Notes on a minibinder for the phosphocarrier protein HPr

Target, phosphocarrier protein HPr from Rhodospirillales (possibly one domain of a longer chain): MTIKKELEIINQRGLHARAASKLVDVVKKYKSRVTVSKSGQKVTGNSILGLMMLAAGFGDKVIFEVTGEDEQESFEAIKILINNRFDEE
Starting binder, a minibinder of 89 residues: SNELLEELETAGRAERFVRVLERVKDRLREIKKFDKNELSKKELEKLMKKMDKLIRRFLKSGGSPKDFEKFLKAVDEFDKLYEKIKKNN

Predicted complex (target, then binder):
């Protein structure tokens, strides 16, 4: 039981400090583990510095692996945040 | 007047915070490419967790001077570790 789905970064500033912080806040609301990948690099979804190290910019594709009892709810929350451009546009 | 000065100081801390974070991110990416030492990896992991906590605290405080100072102190610890790792590689 693991969700593994690709999402596109669509906010102009990409996964910078403020966006990464908002993503971590969403990830921490749920019990599921979140791993985020780009270009062969994998980071934990609960680390601001980890997420920033991906250097995911506008138009970049990022893979989310979400595993846990609430994995559907966790992934849906992540998808909404990203598709709302991290609430910054 | 007093409110405007506080706004300028807060904006200045936010700008410095972003610049420092970008430097930390760049150095973390550099370390990941060449450091194979298990002791420094353990030390790095500990510092990354410490910095993550202080980054979240600073952001949630709205950029408080006290939390900024704590963050900068942790960054100084990281910079020292980075130089040690760089010298040994």
């Amino acid at each position: 039981m693991t969700i593994k789905k690709e999402l596109e970064i669509i906010n102009q500033r990409g996964l910078h400090a403020r966006a990464a912080s908002k993503l971590v806040d969403v990830v921490k609301k749920y019990k599921s583990r979140v791993t985020v990948s780009k270009s062969g690099q994998k980071v934990t979804g609960n680390s601001i510095l980890g997420l920033m190290m991906l250097a995911a910019g506008f138009g970049d594709k990022v893979i989310f692996e979400v595993t846990g009892e609430d994995e559907q709810e966790s992934f849906e929350a992540i998808k909404i945040l990203i598709n709302n451009r991290f609430d910054e546009e | 007047s007093n409110e405007l000065l506080e706004e300028l100081e807060t904006a200045g801390r936010a700008e410095r915070f972003v610049r420092v974070l970008e430097r930390v991110k760049d150095r973390l990416r550099e370390i990941k490419k060449f450091d194979k030492n298990e002791l420094s990896k353990k030390e790095l992991e500990k510092l990354m967790k410490k910095m993550d906590k202080l980054i979240r605290r600073f952001l949630k405080s709205g950029g408080s001077p006290k939390d900024f100072e704590k963050f900068l102190k942790a960054v100084d610890e990281f910079d020292k570790l980075y130089e040690k790792i760089k010298k040994n590689n």

HPr is a small bacterial protein that relays phosphate groups during sugar uptake. The starting binder lay against a largely greasy patch of it, built around the target's Ile48, Leu49, Met52 and Met53, with polar groups at the edges: Asp25, Lys28, Gln41 and Ser47. Two binder helices covered this patch. Helix 1 contributed Leu21, Val24, Lys25, Leu28 and Arg29, and helix 2 contributed Met51, Asp52, Ile55 and Arg56.

Structures and outcomes alike were computed, not measured: each effect reported here rests on an interface score from a structure prediction model. Whether any of these designs binds in reality is unknown. In every round, substitutions were made in the working design, meaning the best one so far.

Scored in the opening round: methionine in place of Leu28, valine in place of Arg29, serine in place of Asp52 and tryptophan in place of Arg56. Predicted verdict: a large loss, so the working design stayed as it was. The binder's Asp52 had hydrogen-bonded to the target's Ser47 and to the backbone of Ile48 and Leu49, while Arg56 had formed a salt bridge with the target's Asp25. The variant's placement could not be predicted with confidence, so its contacts cannot be read. One likely factor is the loss of charge at 52 and 56, though four changes came together.

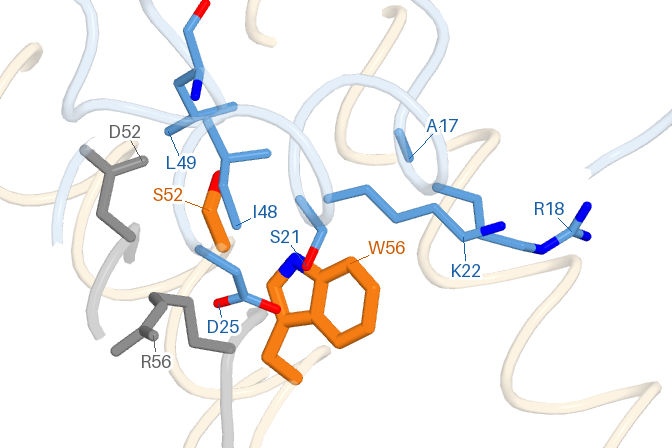
Tryptophan in place of Arg56 and serine in place of Asp52, laid onto the earlier design's pose, with the old side chains gray, the new ones orange and the target's residues, including Asp25, Ile48 and Leu49, blue. Only one of the repeated predictions is pictured each time, with dashes for its possible hydrogen bonds; the text counts only contacts that most of the models share.

The next variant, with tryptophan in place of Ile55 on helix 2, looked like a far worse binder than the working design, by prediction, and was dropped. Ile55 had rested against the target's Ile48 and Leu49. No reliable pose came back for the tryptophan version. Tryptophan is much bulkier than isoleucine, and probably too large for this spot.

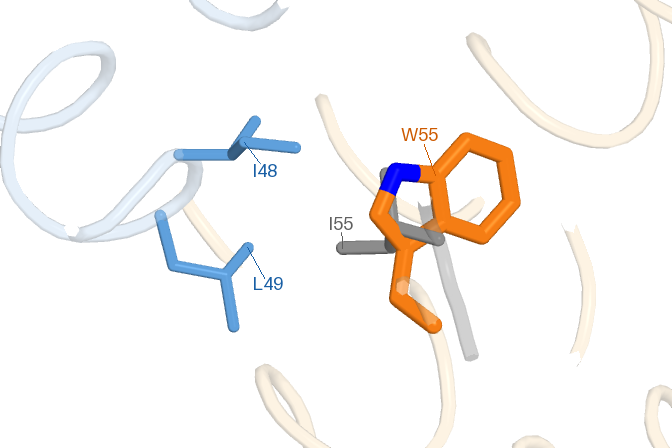
Tryptophan in place of the binder's Ile55, near the target's Ile48 and Leu49.

The following round combined methionine in place of Leu21, threonine in place of Ile55, leucine in place of Arg56 and arginine in place of Leu59. The binder bearing them was predicted to engage the target far less tightly than the working design, which was kept. Not every contact suffered: Met21 reached the target's Ala17 and Leu49 as well as Met52, and Arg59 gained a salt bridge with the target's Asp25. But Thr55 kept only Ile48 and lost Leu49, and Leu56 could not keep Arg56's salt bridge with Asp25. Perhaps the smaller, more polar threonine weakened the greasy contact; the round cannot separate the four.

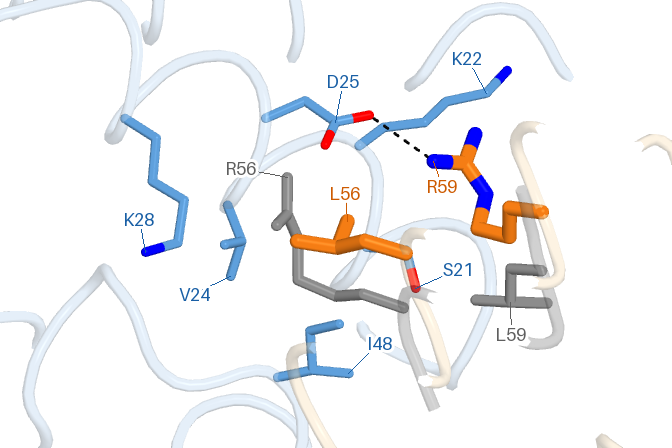
Leucine in place of Arg56 and arginine in place of Leu59, near the target's Ser21, Asp25, Lys28 and Ile48.

Scored next: tyrosine in place of Lys25, on helix 1. Predicted verdict: a large loss, and the lysine stayed. Lys25 had lain along the target's Met52 and Met53. The tyrosine version gave no dependable pose to compare. A stiff aromatic ring probably suits these two methionines less well than lysine's long, flexible chain.

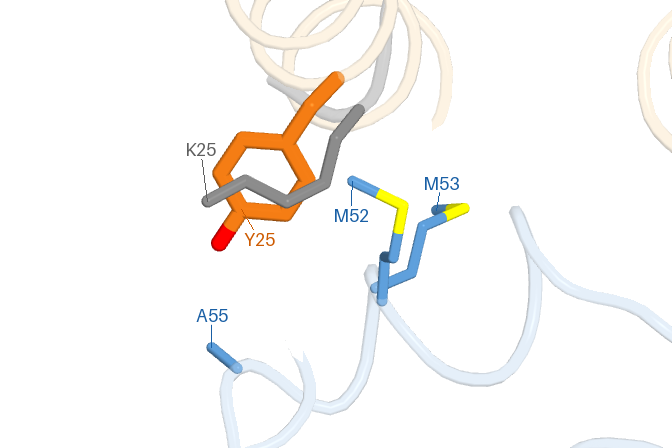
Tyrosine in place of the binder's Lys25, near the target's Met52, Met53 and Ala55.

The variant with aspartate in place of Met48, valine in place of Ile55, isoleucine in place of Arg56 and proline in place of Leu59 looked like a far worse binder than the working design, again by prediction, and was set aside. All four positions are on helix 2. Ile55 and Arg56 had carried firm contacts, whereas Met48 and Leu59 had only grazed the target. The model could not place this variant securely. Proline fits poorly inside a helix, which may have contributed, but no single change can be blamed.

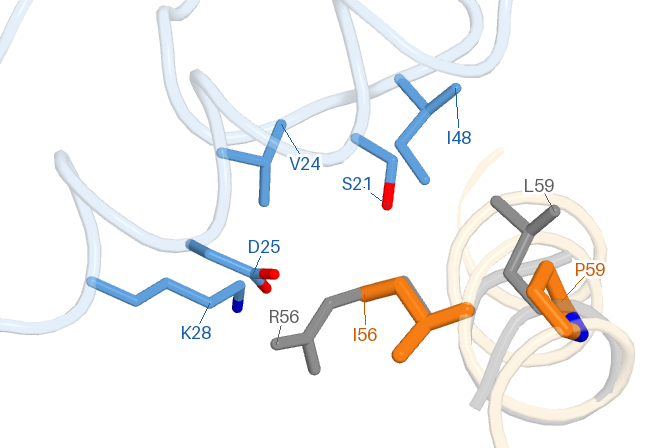
Isoleucine in place of Arg56 and proline in place of Leu59, laid onto the earlier design's pose, near the target's Ser21, Asp25, Lys28 and Ile48.

Another round put isoleucine in place of Glu22, alanine in place of Val24, asparagine in place of Arg29 and glutamate in place of Leu59. This binder was predicted to engage the target far less tightly than the working design, which was retained. Val24 had sat on the target's Leu49, and Arg29 had hydrogen-bonded to Gln41 and to the backbone of Met53. The new arrangement was too uncertain to interpret. Alanine and asparagine are smaller than the residues they replaced, so they probably offered the target less, though the four effects remain tangled.

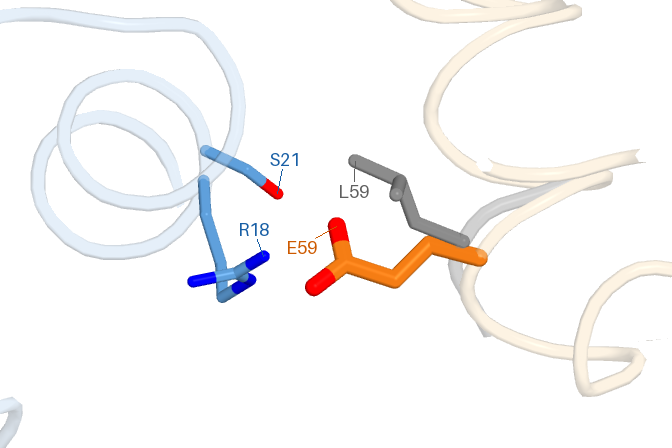
Glutamate in place of the binder's Leu59, laid onto the earlier design's pose, near the target's Arg18 and Ser21.

Scored alone: leucine in place of Asp52. Predicted verdict: a large loss, and the aspartate was kept. Asp52 had held the target's Ser47 and the backbone of Ile48 and Leu49 through hydrogen bonds. The leucine variant had no trustworthy pose. Leucine's side chain cannot form hydrogen bonds, and that is the likeliest reason for the drop.

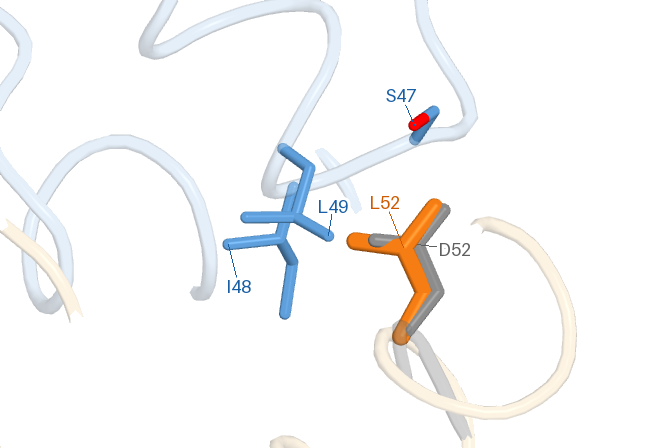
Leucine in place of the binder's Asp52, laid onto the earlier design's pose, near the target's Ser47, Ile48 and Leu49.

The variant with phenylalanine in place of Leu59, near the end of helix 2, looked like a better binder than the working design, by prediction, and replaced it. Leu59 had made only marginal contact with the target's Ser21. Phe59 lay against Ala17, Arg18 and Ser21. The larger aromatic side chain presumably covers more of the target here, and since it was the only change, the predicted gain belongs to it.

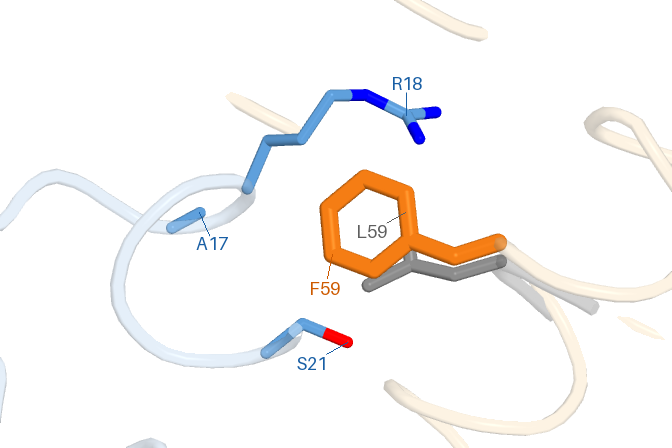
Phenylalanine in place of the binder's Leu59, near the target's Ala17, Arg18 and Ser21.

With Phe59 in place, aspartate was put in for Glu22 on helix 1. The binder bearing it was predicted to engage the target about as tightly as the working design, which was left unchanged. Both residues came only marginally near the target's Met52. Both are also negatively charged and differ by little in length, which probably explains the small effect.

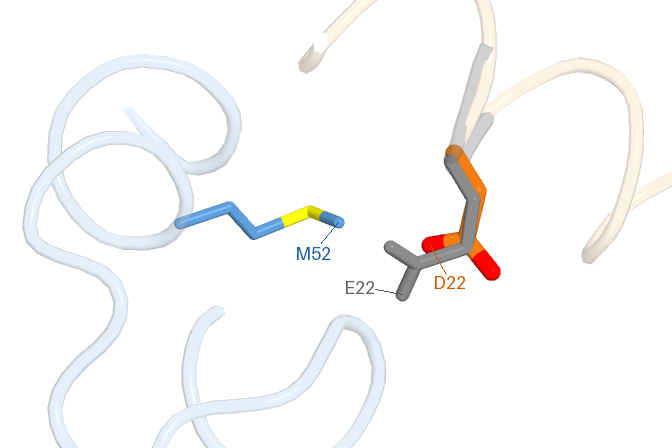
Aspartate in place of the binder's Glu22, near the target's Met52.

Scored together: isoleucine in place of Leu21, isoleucine in place of Arg29, arginine in place of Lys46 and tryptophan in place of Phe59. Predicted verdict: a gain, and all four were carried forward. Ile21 kept the target's Met52 and exchanged Leu49 for Ala17. Ile29 still lay on Met53 but gave up Arg29's hydrogen bond to that residue's backbone. Trp59 kept Arg18 and added a hydrogen bond to Ser21, while position 46 had no steady contact before or after. Greasy Ile29 may suit Met53 better than a charged chain, but this round alone cannot share out the credit.

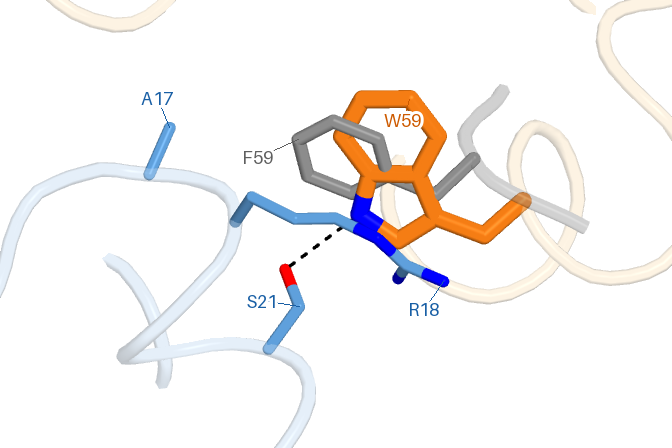
Tryptophan in place of the binder's Phe59, near the target's Ala17, Arg18 and Ser21.

The variant with valine in place of Met48 looked like neither a better nor a worse binder than the new working design, by prediction, so Met48 stayed. Met48 had only brushed the target's Leu49, Gly50 and Met53, whereas Val48 settled more firmly on Leu49. The contacts do not explain why that brought no predicted gain.

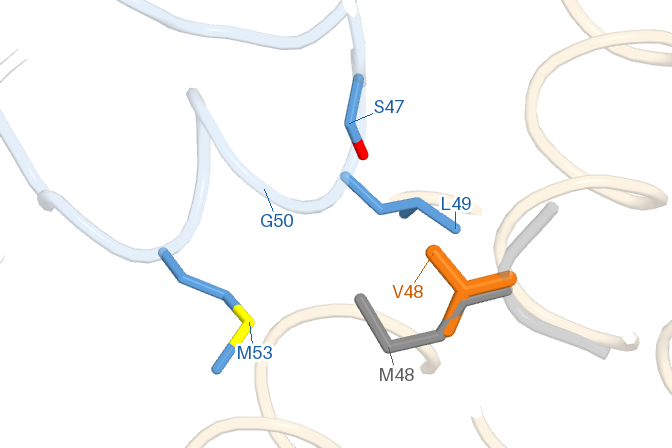
Valine in place of the binder's Met48, near the target's Ser47, Leu49, Gly50 and Met53.

Next came lysine in place of Ile29. The binder bearing it was predicted to engage the target less tightly than the working design, and the isoleucine was kept. Both side chains lay on the target's Met53, so the contact itself survived. The likely difference is character: isoleucine is greasy, like its methionine partner, and lysine carries a charge.

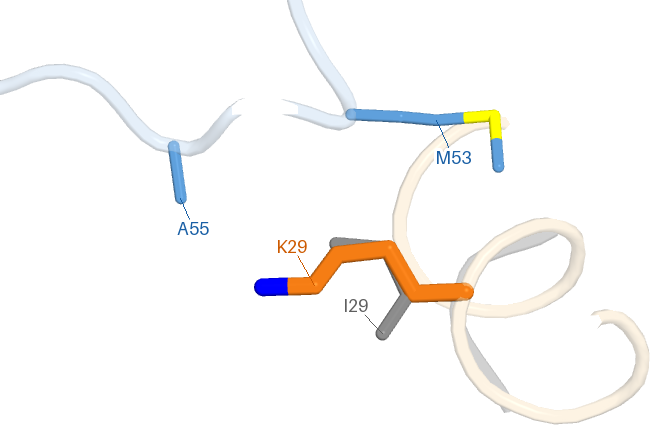
Lysine in place of the binder's Ile29, near the target's Met53 and Ala55.

Scored as a set: serine in place of Val24, proline in place of Lys25, lysine in place of Leu28 and histidine in place of Ile55. Predicted verdict: a large loss, with nothing carried forward. Val24, Leu28 and Ile55 had all met the target's Leu49, with Leu28 also on Met53 and Ile55 also on Ile48. The predicted placement was not firm enough to show what replaced them. Three greasy side chains had become polar, a probable cost on a greasy patch, though the proline in helix 1 may also have hurt.

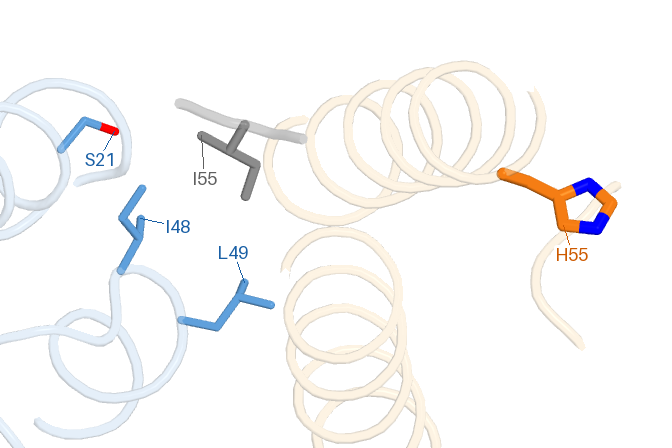
Histidine in place of the binder's Ile55, laid onto the earlier design's pose, near the target's Ser21, Ile48 and Leu49.

The variant with methionine in place of Glu22, arginine in place of Lys25, threonine in place of Met48 and proline in place of Asp52 looked like a far worse binder than the working design, by prediction, and was rejected. Asp52 still held Ser47 and the backbone of Ile48 and Leu49 in the working design. The variant's own contacts could not be settled. Proline's side chain cannot supply those hydrogen bonds, a plausible part of the loss, but the round does not isolate it.

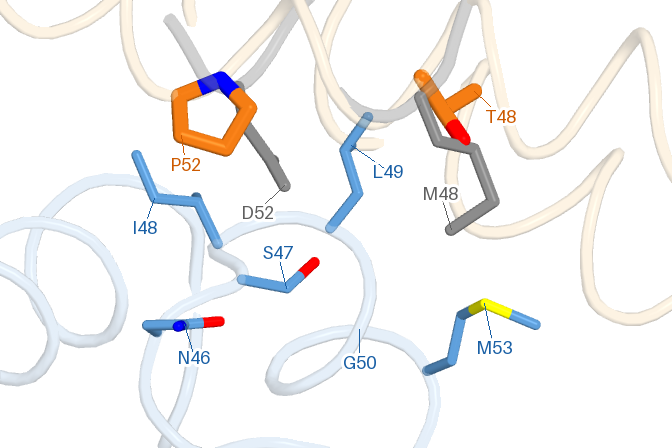
Proline in place of Asp52 and threonine in place of Met48, laid onto the earlier design's pose, near the target's Ser47, Ile48, Leu49 and Met53.

A further round joined threonine in place of Val18, aspartate in place of Glu22, phenylalanine in place of Met51 and leucine in place of Ile55. The binder bearing them was predicted to engage the target far less tightly than the working design, which stood. Phe51 stayed on the target's Leu49, but Leu55 kept only Ile48. Elsewhere, Ile21 moved from Ala17 and Met52 to Leu49, Met48 gained Leu49, and Val24 lost it. The bulkier phenylalanine may have disturbed the packing, but that is only a guess among four changes.

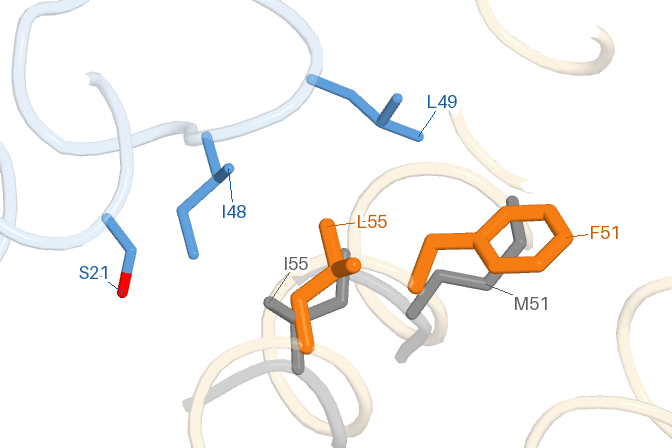
Leucine in place of Ile55 and phenylalanine in place of Met51, near the target's Ser21, Ile48 and Leu49.

Scored last: aspartate in place of Glu22, glutamate in place of Val24, arginine in place of Lys25 and valine in place of Ile29. Predicted verdict: a large loss, so the working design stood. Arg25 kept the target's Met52 and Met53 and added a hydrogen bond to the backbone of Met52, and Val29 stayed on Met53. Glu24, however, lost Val24's contact with Leu49, and Trp59 lost its hydrogen bond to Ser21. A charged glutamate is probably a poor partner for Leu49, though it was not tested alone.

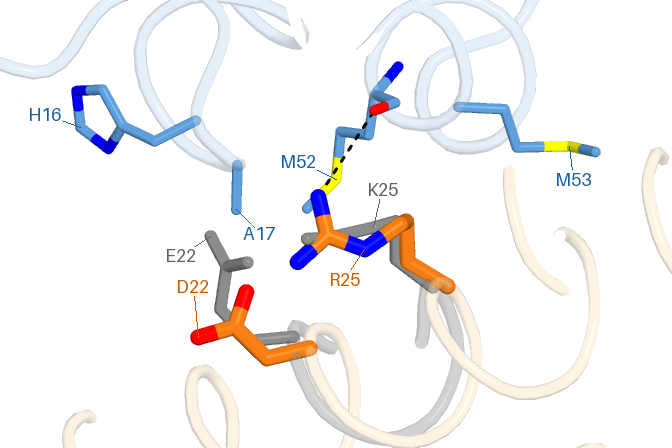
Arginine in place of Lys25 and aspartate in place of Glu22, near the target's His16, Ala17, Met52 and Met53.

The best design overall was therefore the one with Ile21, Ile29, Arg46 and Trp59, predicted to be far better than the start.

Final binder: SNELLEELETAGRAERFVRVIERVKDRLIEIKKFDKNELSKKELERLMKKMDKLIRRFWKSGGSPKDFEKFLKAVDEFDKLYEKIKKNN

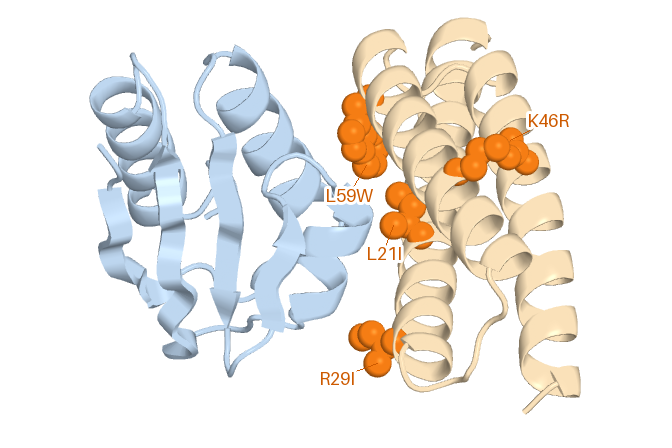
The whole final complex, with the target pale blue, the binder pale orange and the side chains that differ from the start shown as orange spheres.

Taken together, the predictions favor a binder that is greasy at its center and selectively polar at its edges. On helix 2, position 59 favors a large aromatic side chain near the target's Ala17, Arg18 and Ser21. Phenylalanine beat leucine there on its own; tryptophan's advantage over phenylalanine is less certain, because it arrived with other changes. Position 52 favors aspartate, which holds Ser47 and the neighboring backbone. Leucine failed there alone, and serine and proline failed in company. Position 55 favors isoleucine against Ile48 and Leu49: tryptophan alone was far worse, and every other replacement sat in a losing group. Arg56, paired with Asp25, is worth keeping, though its replacements were never tested singly.

On helix 1, position 29 favors isoleucine over lysine on Met53, and position 25 favors lysine over tyrosine. Val24 and Leu28 supply greasy contact with Leu49, and polar or charged replacements there appeared only in losing groups. Positions 22 and 48 tolerated one mild change each, aspartate and valine, when tested alone. The main things to avoid, as far as these predictions go, are losing Asp52's hydrogen bonds, crowding position 55, and placing charge or proline where the helices meet the greasy patch, with the last of these resting mostly on combined changes.